# Fitting a helical minibinder to a Roadblock domain

A binding site that mixes greasy side chains, backbone polar groups and charges makes competing demands. Hydrocarbon surfaces favor being covered, while polar groups that lose their water need new partners. The site on this target, a Roadblock/LAMTOR2 domain-containing protein from Mucorales fungi, posed that problem across helices, strands and loops.

The target sequence, possibly one domain of a longer protein: MESNFNQVCSRLFYSGLLVAMVTDRDGVVILKSSVCDEAKEAMIEPTMPTKFTIANNQASKLGLEHNKSIISVYEQYQVIQLDQSPLIITVIANSKANTGLFMNLGNDLLKLTEPLVNALNE

The starting 66-residue minibinder: MTIEEKEKLIIKLGEKIKDKKAEEIADLVIASRDQLAEEADAGQYNKSLDKIIKIFEKFIEKEEKN

Folding the sequences together gives this model.
Amino acid sequence: MESNFNQVCSRLFYSGLLVAMVTDRDGVVILKSSVCDEAKEAMIEPTMPTKFTIANNQASKLGLEHNKSIISVYEQYQVIQLDQSPLIITVIANSKANTGLFMNLGNDLLKLTEPLVNALNE
Amino acid sequence: MTIEEKEKLIIKLGEKIKDKKAEEIADLVIASRDQLAEEADAGQYNKSLDKIIKIFEKFIEKEEKN
């Protein structure tokens, strides 16, 4: 599964995936896969990871301990972001597509990127 | 270093990574680089290369200590 990340993303592009990426908190991209040039241009927001950091900090103040993920559903898009400090996983997909597929992709990315986290924390 | 020199360094560092899990993600990071080069402006791409180099150096450093 992990050795075929690009193939998994390619199949999910037919199910509504637009962008999957791994960045640091400043939005510096380490890994990215996207399928559509027009969607890439419309979805490329350099401050999206920094906005997640602010939002997730506030979400962690609800008395339920640290928040791990935020799902934002817009009219045409959904954005799934996972906190894997110091990294942020961002998945962008069609709003009408099955959210569970993209949560599963995000969880796969958490496992795949664990060595990156270990390197950055030392 | 120039962007071209950083790209060459990343490939060289990737060849030295032996740990299975680190090698797997490093190969994916290297494969993803072409798309980053086409999409990002030069400043953003340069920052990505710097981060990748630091990570790969840490992978090798851990292997040498073990």

All structures and changes in binding described here were computed, and none was checked by experiment. Each variant was made from the running best and compared with it.

## Helix 2 and the loop beyond it

The first replacement was L28S, in the binder's second helix, where leucine had rested against target F5 and L112. The result was a predicted gain, and the variant became the running best. Serine formed a hydrogen bond with the backbone of target F5. Binder V29 also settled against target I30 and L31, while binder E24 left target L112. Trading a bulky side chain for a small polar one may have let the helix seat more closely.

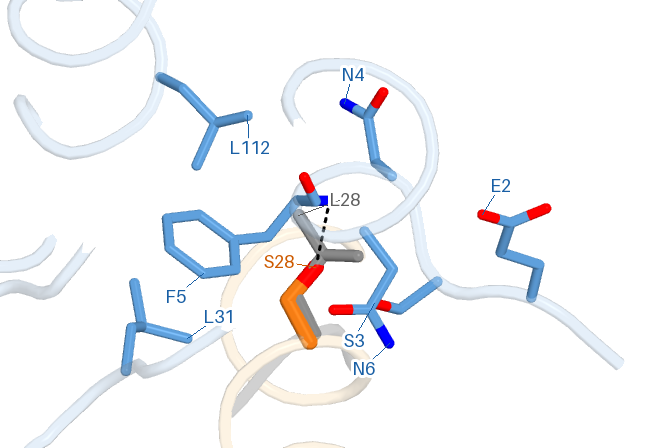
L28S near target F5, L31 and L112, with the old side chain in gray, the new one in orange and target residues in blue. Each close-up shows one of several predicted models, with close polar atoms joined by dashes; the text goes by what most predictions agree on, which may be fewer bonds.

In the binder loop after helix 2, E39F replaced a glutamate that formed a salt bridge with target K32. Predicted binding was about the same, so the replacement was not kept. The ring lay against target D37 and E41, and binder K58 picked up a hydrogen bond to the backbone of target E122. Either the salt bridge was worth little or these contacts made up for it.

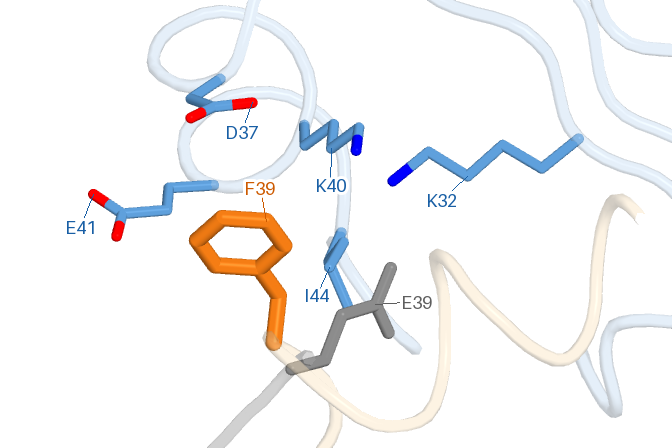
E39F beside target K32, D37 and E41.

L36F+K47I changed a helix 2 leucine that touched target V29 and K32, along with a helix 3 lysine that lay against target V28. The pair brought a large predicted loss. The new side chains still reached target V29 and V28, respectively, but the binder shifted. Binder D19 and K21 met target P115 and K111, while S28 lost its hydrogen bond, I25 left target P115 and binder V29 left target I30. A rigid ring or a branched side chain may have fitted poorly, though the two effects could not be separated.

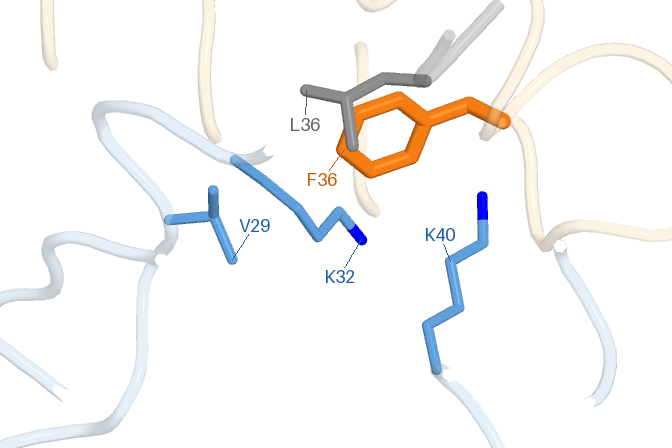
L36F near target V29, K32 and K40, with the earlier binder overlaid on the variant's pose.

E39D shortened the binder glutamate that paired with target K32. The prediction hardly moved, and glutamate stayed. Aspartate made the same salt bridge, probably because a loop and a flexible lysine can accommodate a shorter reach.

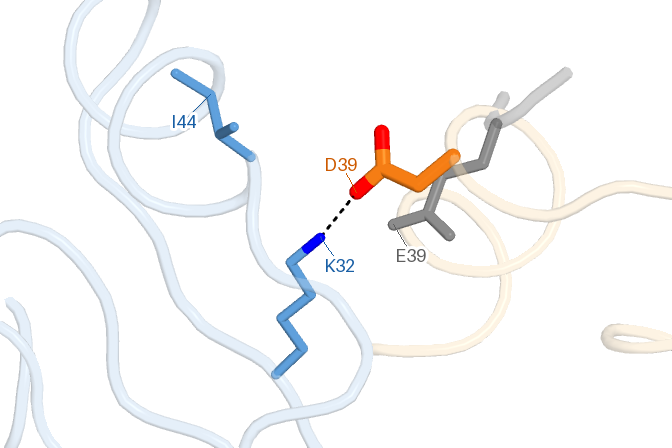
E39D with target K32 and I44.

## Along the target's strand and helices

S32N+E61D altered both contacting helices. Binder S32 had touched target L31 and hydrogen-bonded to the backbone of target K32, while binder E61 sat near the like-charged target E122. Predicted binding held level, and neither replacement was retained. Asparagine preserved the serine's contacts and leaned further onto K32, and D61 had no lasting partner. Any relief from charge repulsion may have been offset as binder V29 and I55 lost touch with target I30.

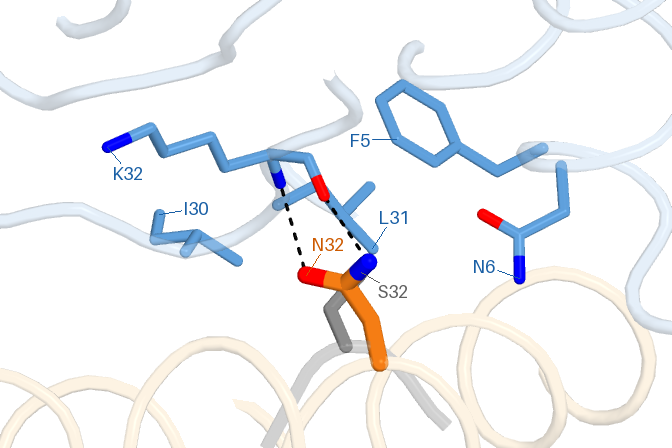
S32N alongside target I30, L31 and K32.

Near the end of binder helix 3, K62Q replaced a lysine that hydrogen-bonded to the backbone of target N118. No real change was predicted, leaving the running best as it was. Glutamine bonded to target E122 instead, apparently an even exchange of polar partners.

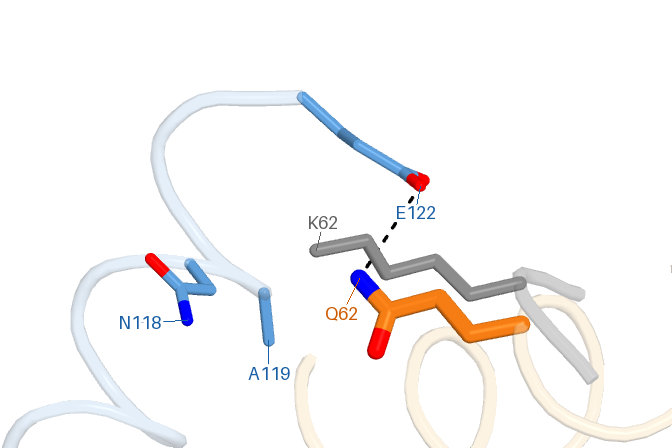
K62Q near target N118, A119 and E122.

I25Q+S28N changed neighboring turns of binder helix 2. I25 had nestled among target L112, P115 and L116, and S28 had bonded to the F5 backbone. A large predicted loss followed, and the binder could not be placed reliably. Glutamine may have been too polar for that hydrophobic patch, asparagine may have been too large for the serine's place, or both.

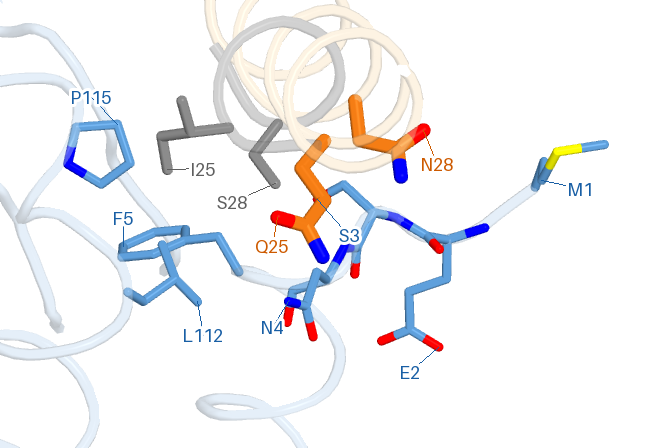
I25Q+S28N overlaid on the running best's pose, near target F5, L112 and P115.

S32W put tryptophan in place of the binder serine that met target L31 and the K32 backbone. This was a large predicted loss. Tryptophan spread across target V29 through K32 and even kept a backbone hydrogen bond. However, binder I25 lost target P115, binder V29 lost target I30, and binder L36 lost target V29. The ring probably propped the helix away from the surface, gaining contact at its neighbors' expense.

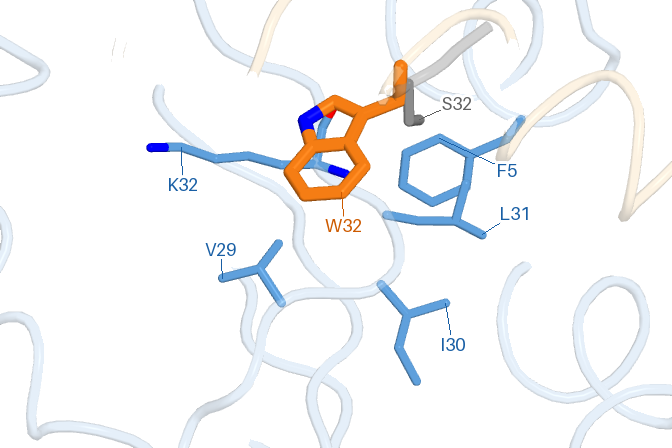
S32W beside target F5, V29, I30, L31 and K32.

V29G removed the binder side chain that covered target I30 and L31. The predicted loss was large, with no dependable binding arrangement. Glycine offers no side chain to bury and tends to destabilize helices, and either could have mattered.

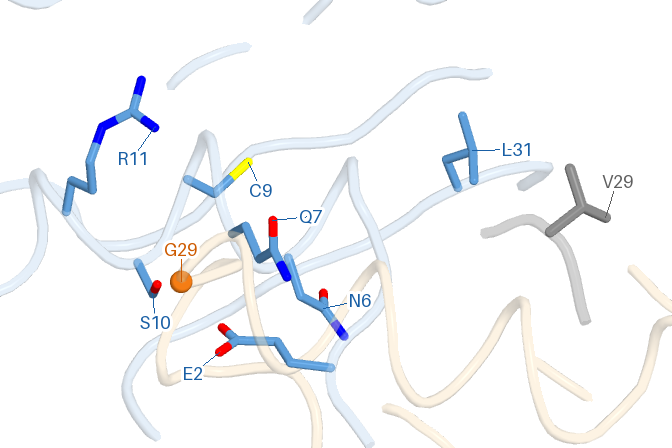
V29G overlaid on the running best's pose, with target N6, C9, S10 and L31.

A22N+K62M combined a helix 2 position that had no steady target contact with the binder lysine that bonded to the N118 backbone. Together they gave a predicted gain and joined L28S in the running best. Binder N22 only grazed target P115, while M62 lay against target A119 and E122. Methionine's flexible, nonpolar chain plausibly extended the covered surface along the target helix, but neither replacement was tested alone, so the credit belonged to the pair.

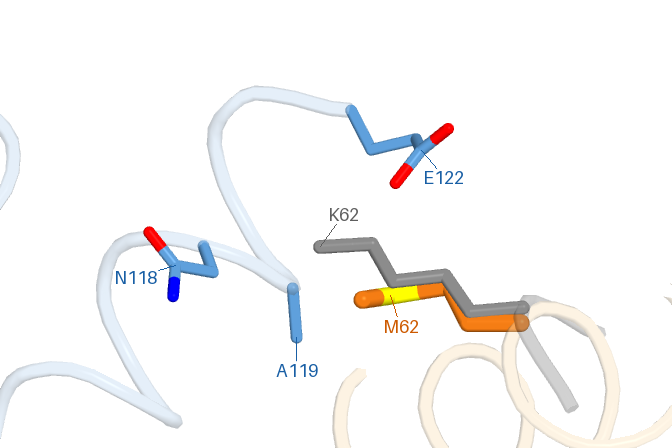
K62M with target N118, A119 and E122.

## The strand-facing side of helix 2

Q35E added a charge where the binder's glutamine hydrogen-bonded to target S34. Predicted binding was essentially unchanged, and the variant was set aside. Glutamate kept that bond, although binder E24 no longer lay against target N4. A serine hydroxyl can donate to an amide or a carboxylate, which may explain the tolerance.

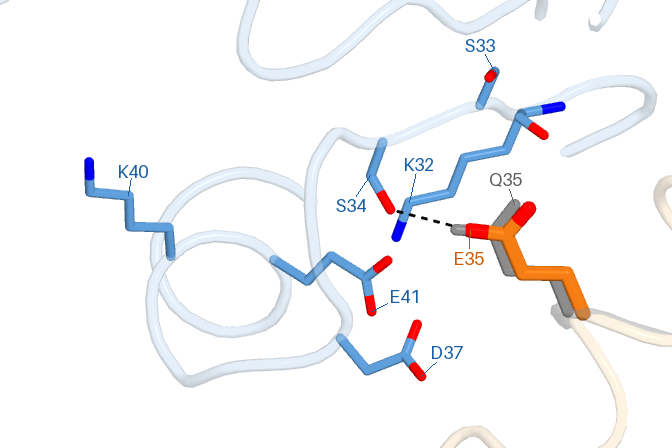
Q35E near target K32, S33 and S34.

V29A+L36I trimmed the binder valine over target I30 and L31 and reshaped the leucine touching target V29 and K32. The outcome was neither a predicted gain nor a loss, and the pair was dropped. Alanine only brushed I30 and L31, isoleucine kept target V29, and binder E24 lost its contacts with target N4. Since so little side chain sufficed here, glycine's earlier loss may have reflected helix flexibility or the removal of that remaining methyl group.

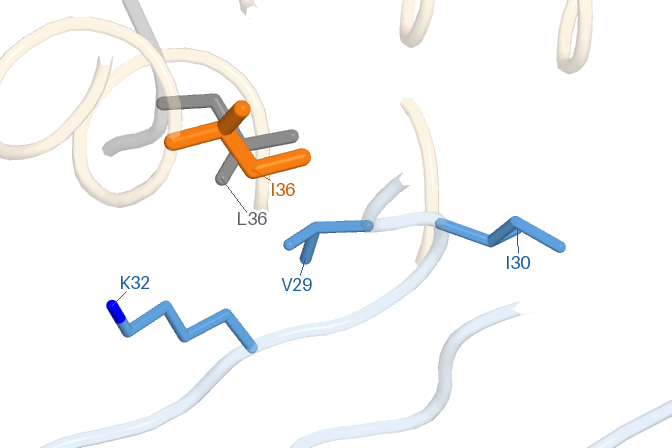
L36I, from V29A+L36I, with target V29, I30 and K32.

L36I was then tried alone, again replacing the binder leucine against target V29 and K32. It too was neutral in the prediction and was not adopted. Isoleucine touched target V29 and I30, binder E39 leaned onto target K32, and binder E38 and E39 approached the like-charged target E41. An aliphatic side chain of the same size seemed to serve equally well.

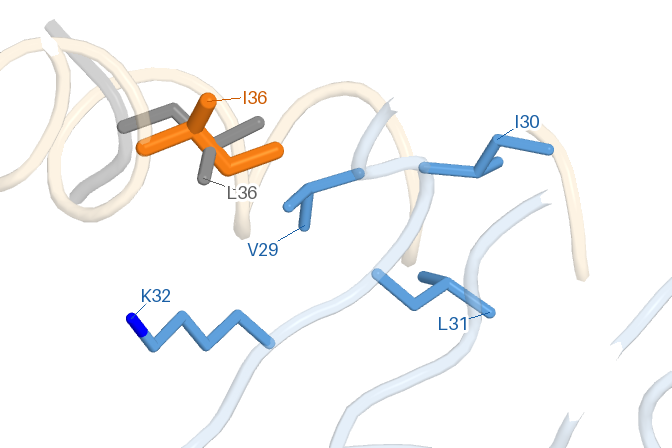
L36I alone, beside target V29, I30, L31 and K32.

V29D+E39F replaced the binder valine on target I30 and L31 and the glutamate paired with target K32. The variant suffered a large predicted loss and had no trustworthy docked structure. E39F alone had been tolerated in an earlier running best, so aspartate was the likelier cause. Burying a carboxylate against hydrophobic side chains is costly, and aspartate also suits the middle of a helix poorly.

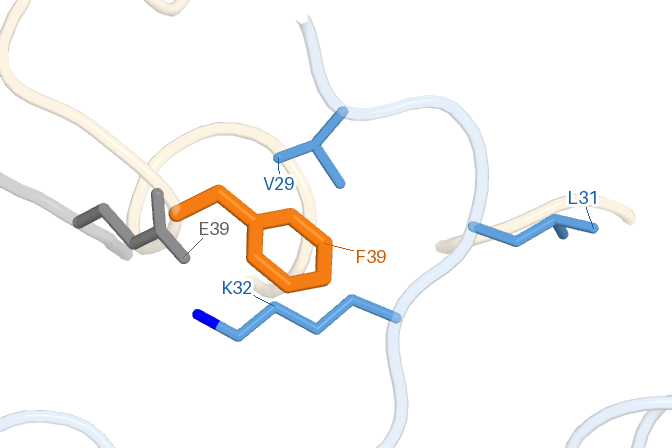
E39F, from V29D+E39F, overlaid on the running best's pose near target V29, L31 and K32.

## The loop and the start of helix 3

E39A cut the binder's salt-bridging partner for target K32 down to a methyl group. Binding was predicted to stay much the same, and alanine was not carried forward. It skimmed target K32 and E41, while binder Q35 added a hydrogen bond to the backbone of target S34. The salt bridge again looked dispensable, perhaps because water competes well for such charges.

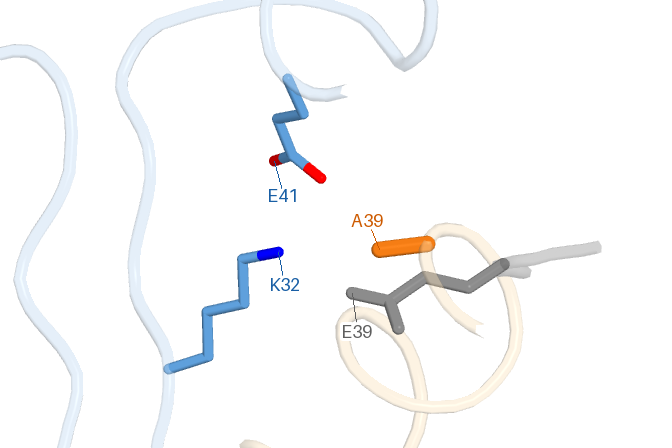
E39A near target K32 and E41.

K47R exchanged positive side chains at the binder position lying against target V28. The prediction was again a tie, so lysine remained. Arginine made the same contact, probably because both residues have a hydrocarbon stem that can cover a valine.

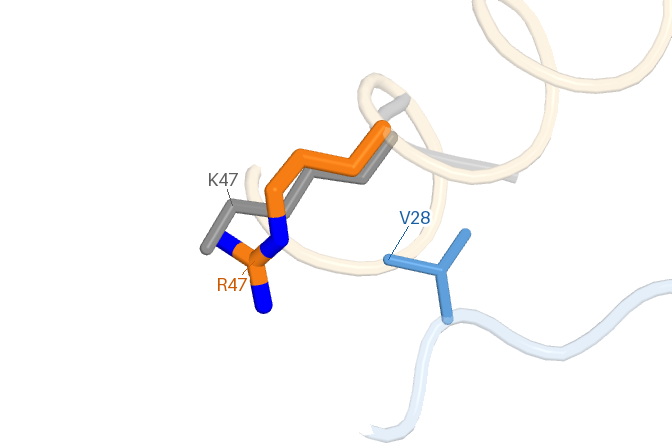
K47R beside target V28.

E39S+G43E replaced the binder glutamate paired with target K32 and a helix 3 glycine with no stable target contact. There was no appreciable predicted change, and neither was kept. Serine hydrogen-bonded to K32, and E43 found no steady partner. Binder Q35 gained a bond to the target S34 backbone as binder E24 lost target N4, changes that may have balanced out.

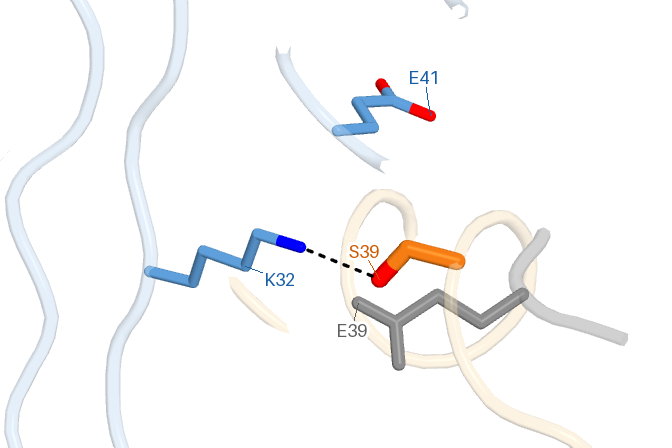
E39S with target K32 and E41.

## What the target wants from a binder

The best design overall carried A22N+L28S+K62M, with a predicted gain over the start and a confidently modelled interface.

Its sequence: MTIEEKEKLIIKLGEKIKDKKNEEIADSVIASRDQLAEEADAGQYNKSLDKIIKIFEKFIEMEEKN

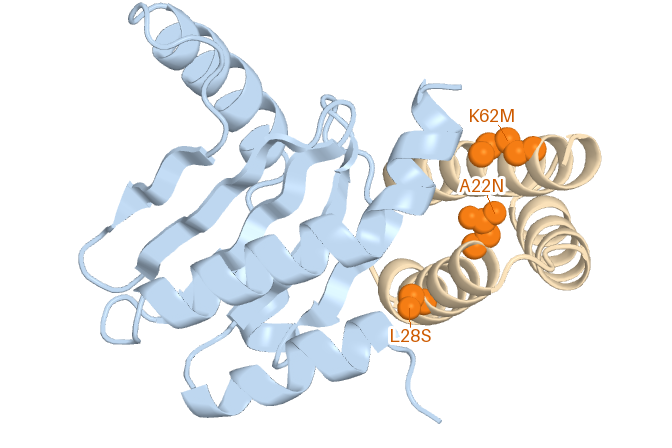
The final complex, with the target in pale blue, the binder in pale orange and side chains that differ from the start as orange spheres.

The predictions favor hydrophobic coverage of the target helix spanning L112 to L120, supplied by binder I25, I55 and F59. The latter two were never varied, so their role rests on modelled contacts alone. Methionine at binder position 62 extended this coverage and was favored in combination with N22.

Along helix 2, the predictions favor compact side chains: serine at 28 to reach the target F5 backbone, valine or alanine at 29 over target I30 and L31, and serine or asparagine at 32 for the target K32 backbone. Leucine or isoleucine suited position 36. Binder S48 and K51, also untested, added a hydrogen bond to the target V29 backbone and a salt bridge to target D24.

There was more freedom at binder position 35, which took glutamine or glutamate, and at 47, which took lysine or arginine. Position 39 accepted acidic, small and aromatic residues. The predictions argue against tryptophan at 32, glycine and probably aspartate at 29, and the combinations I25Q+S28N and L36F+K47I. Overall, they favor a well-formed helix that lies close to the target and leaves room for all of its side chains to make contact.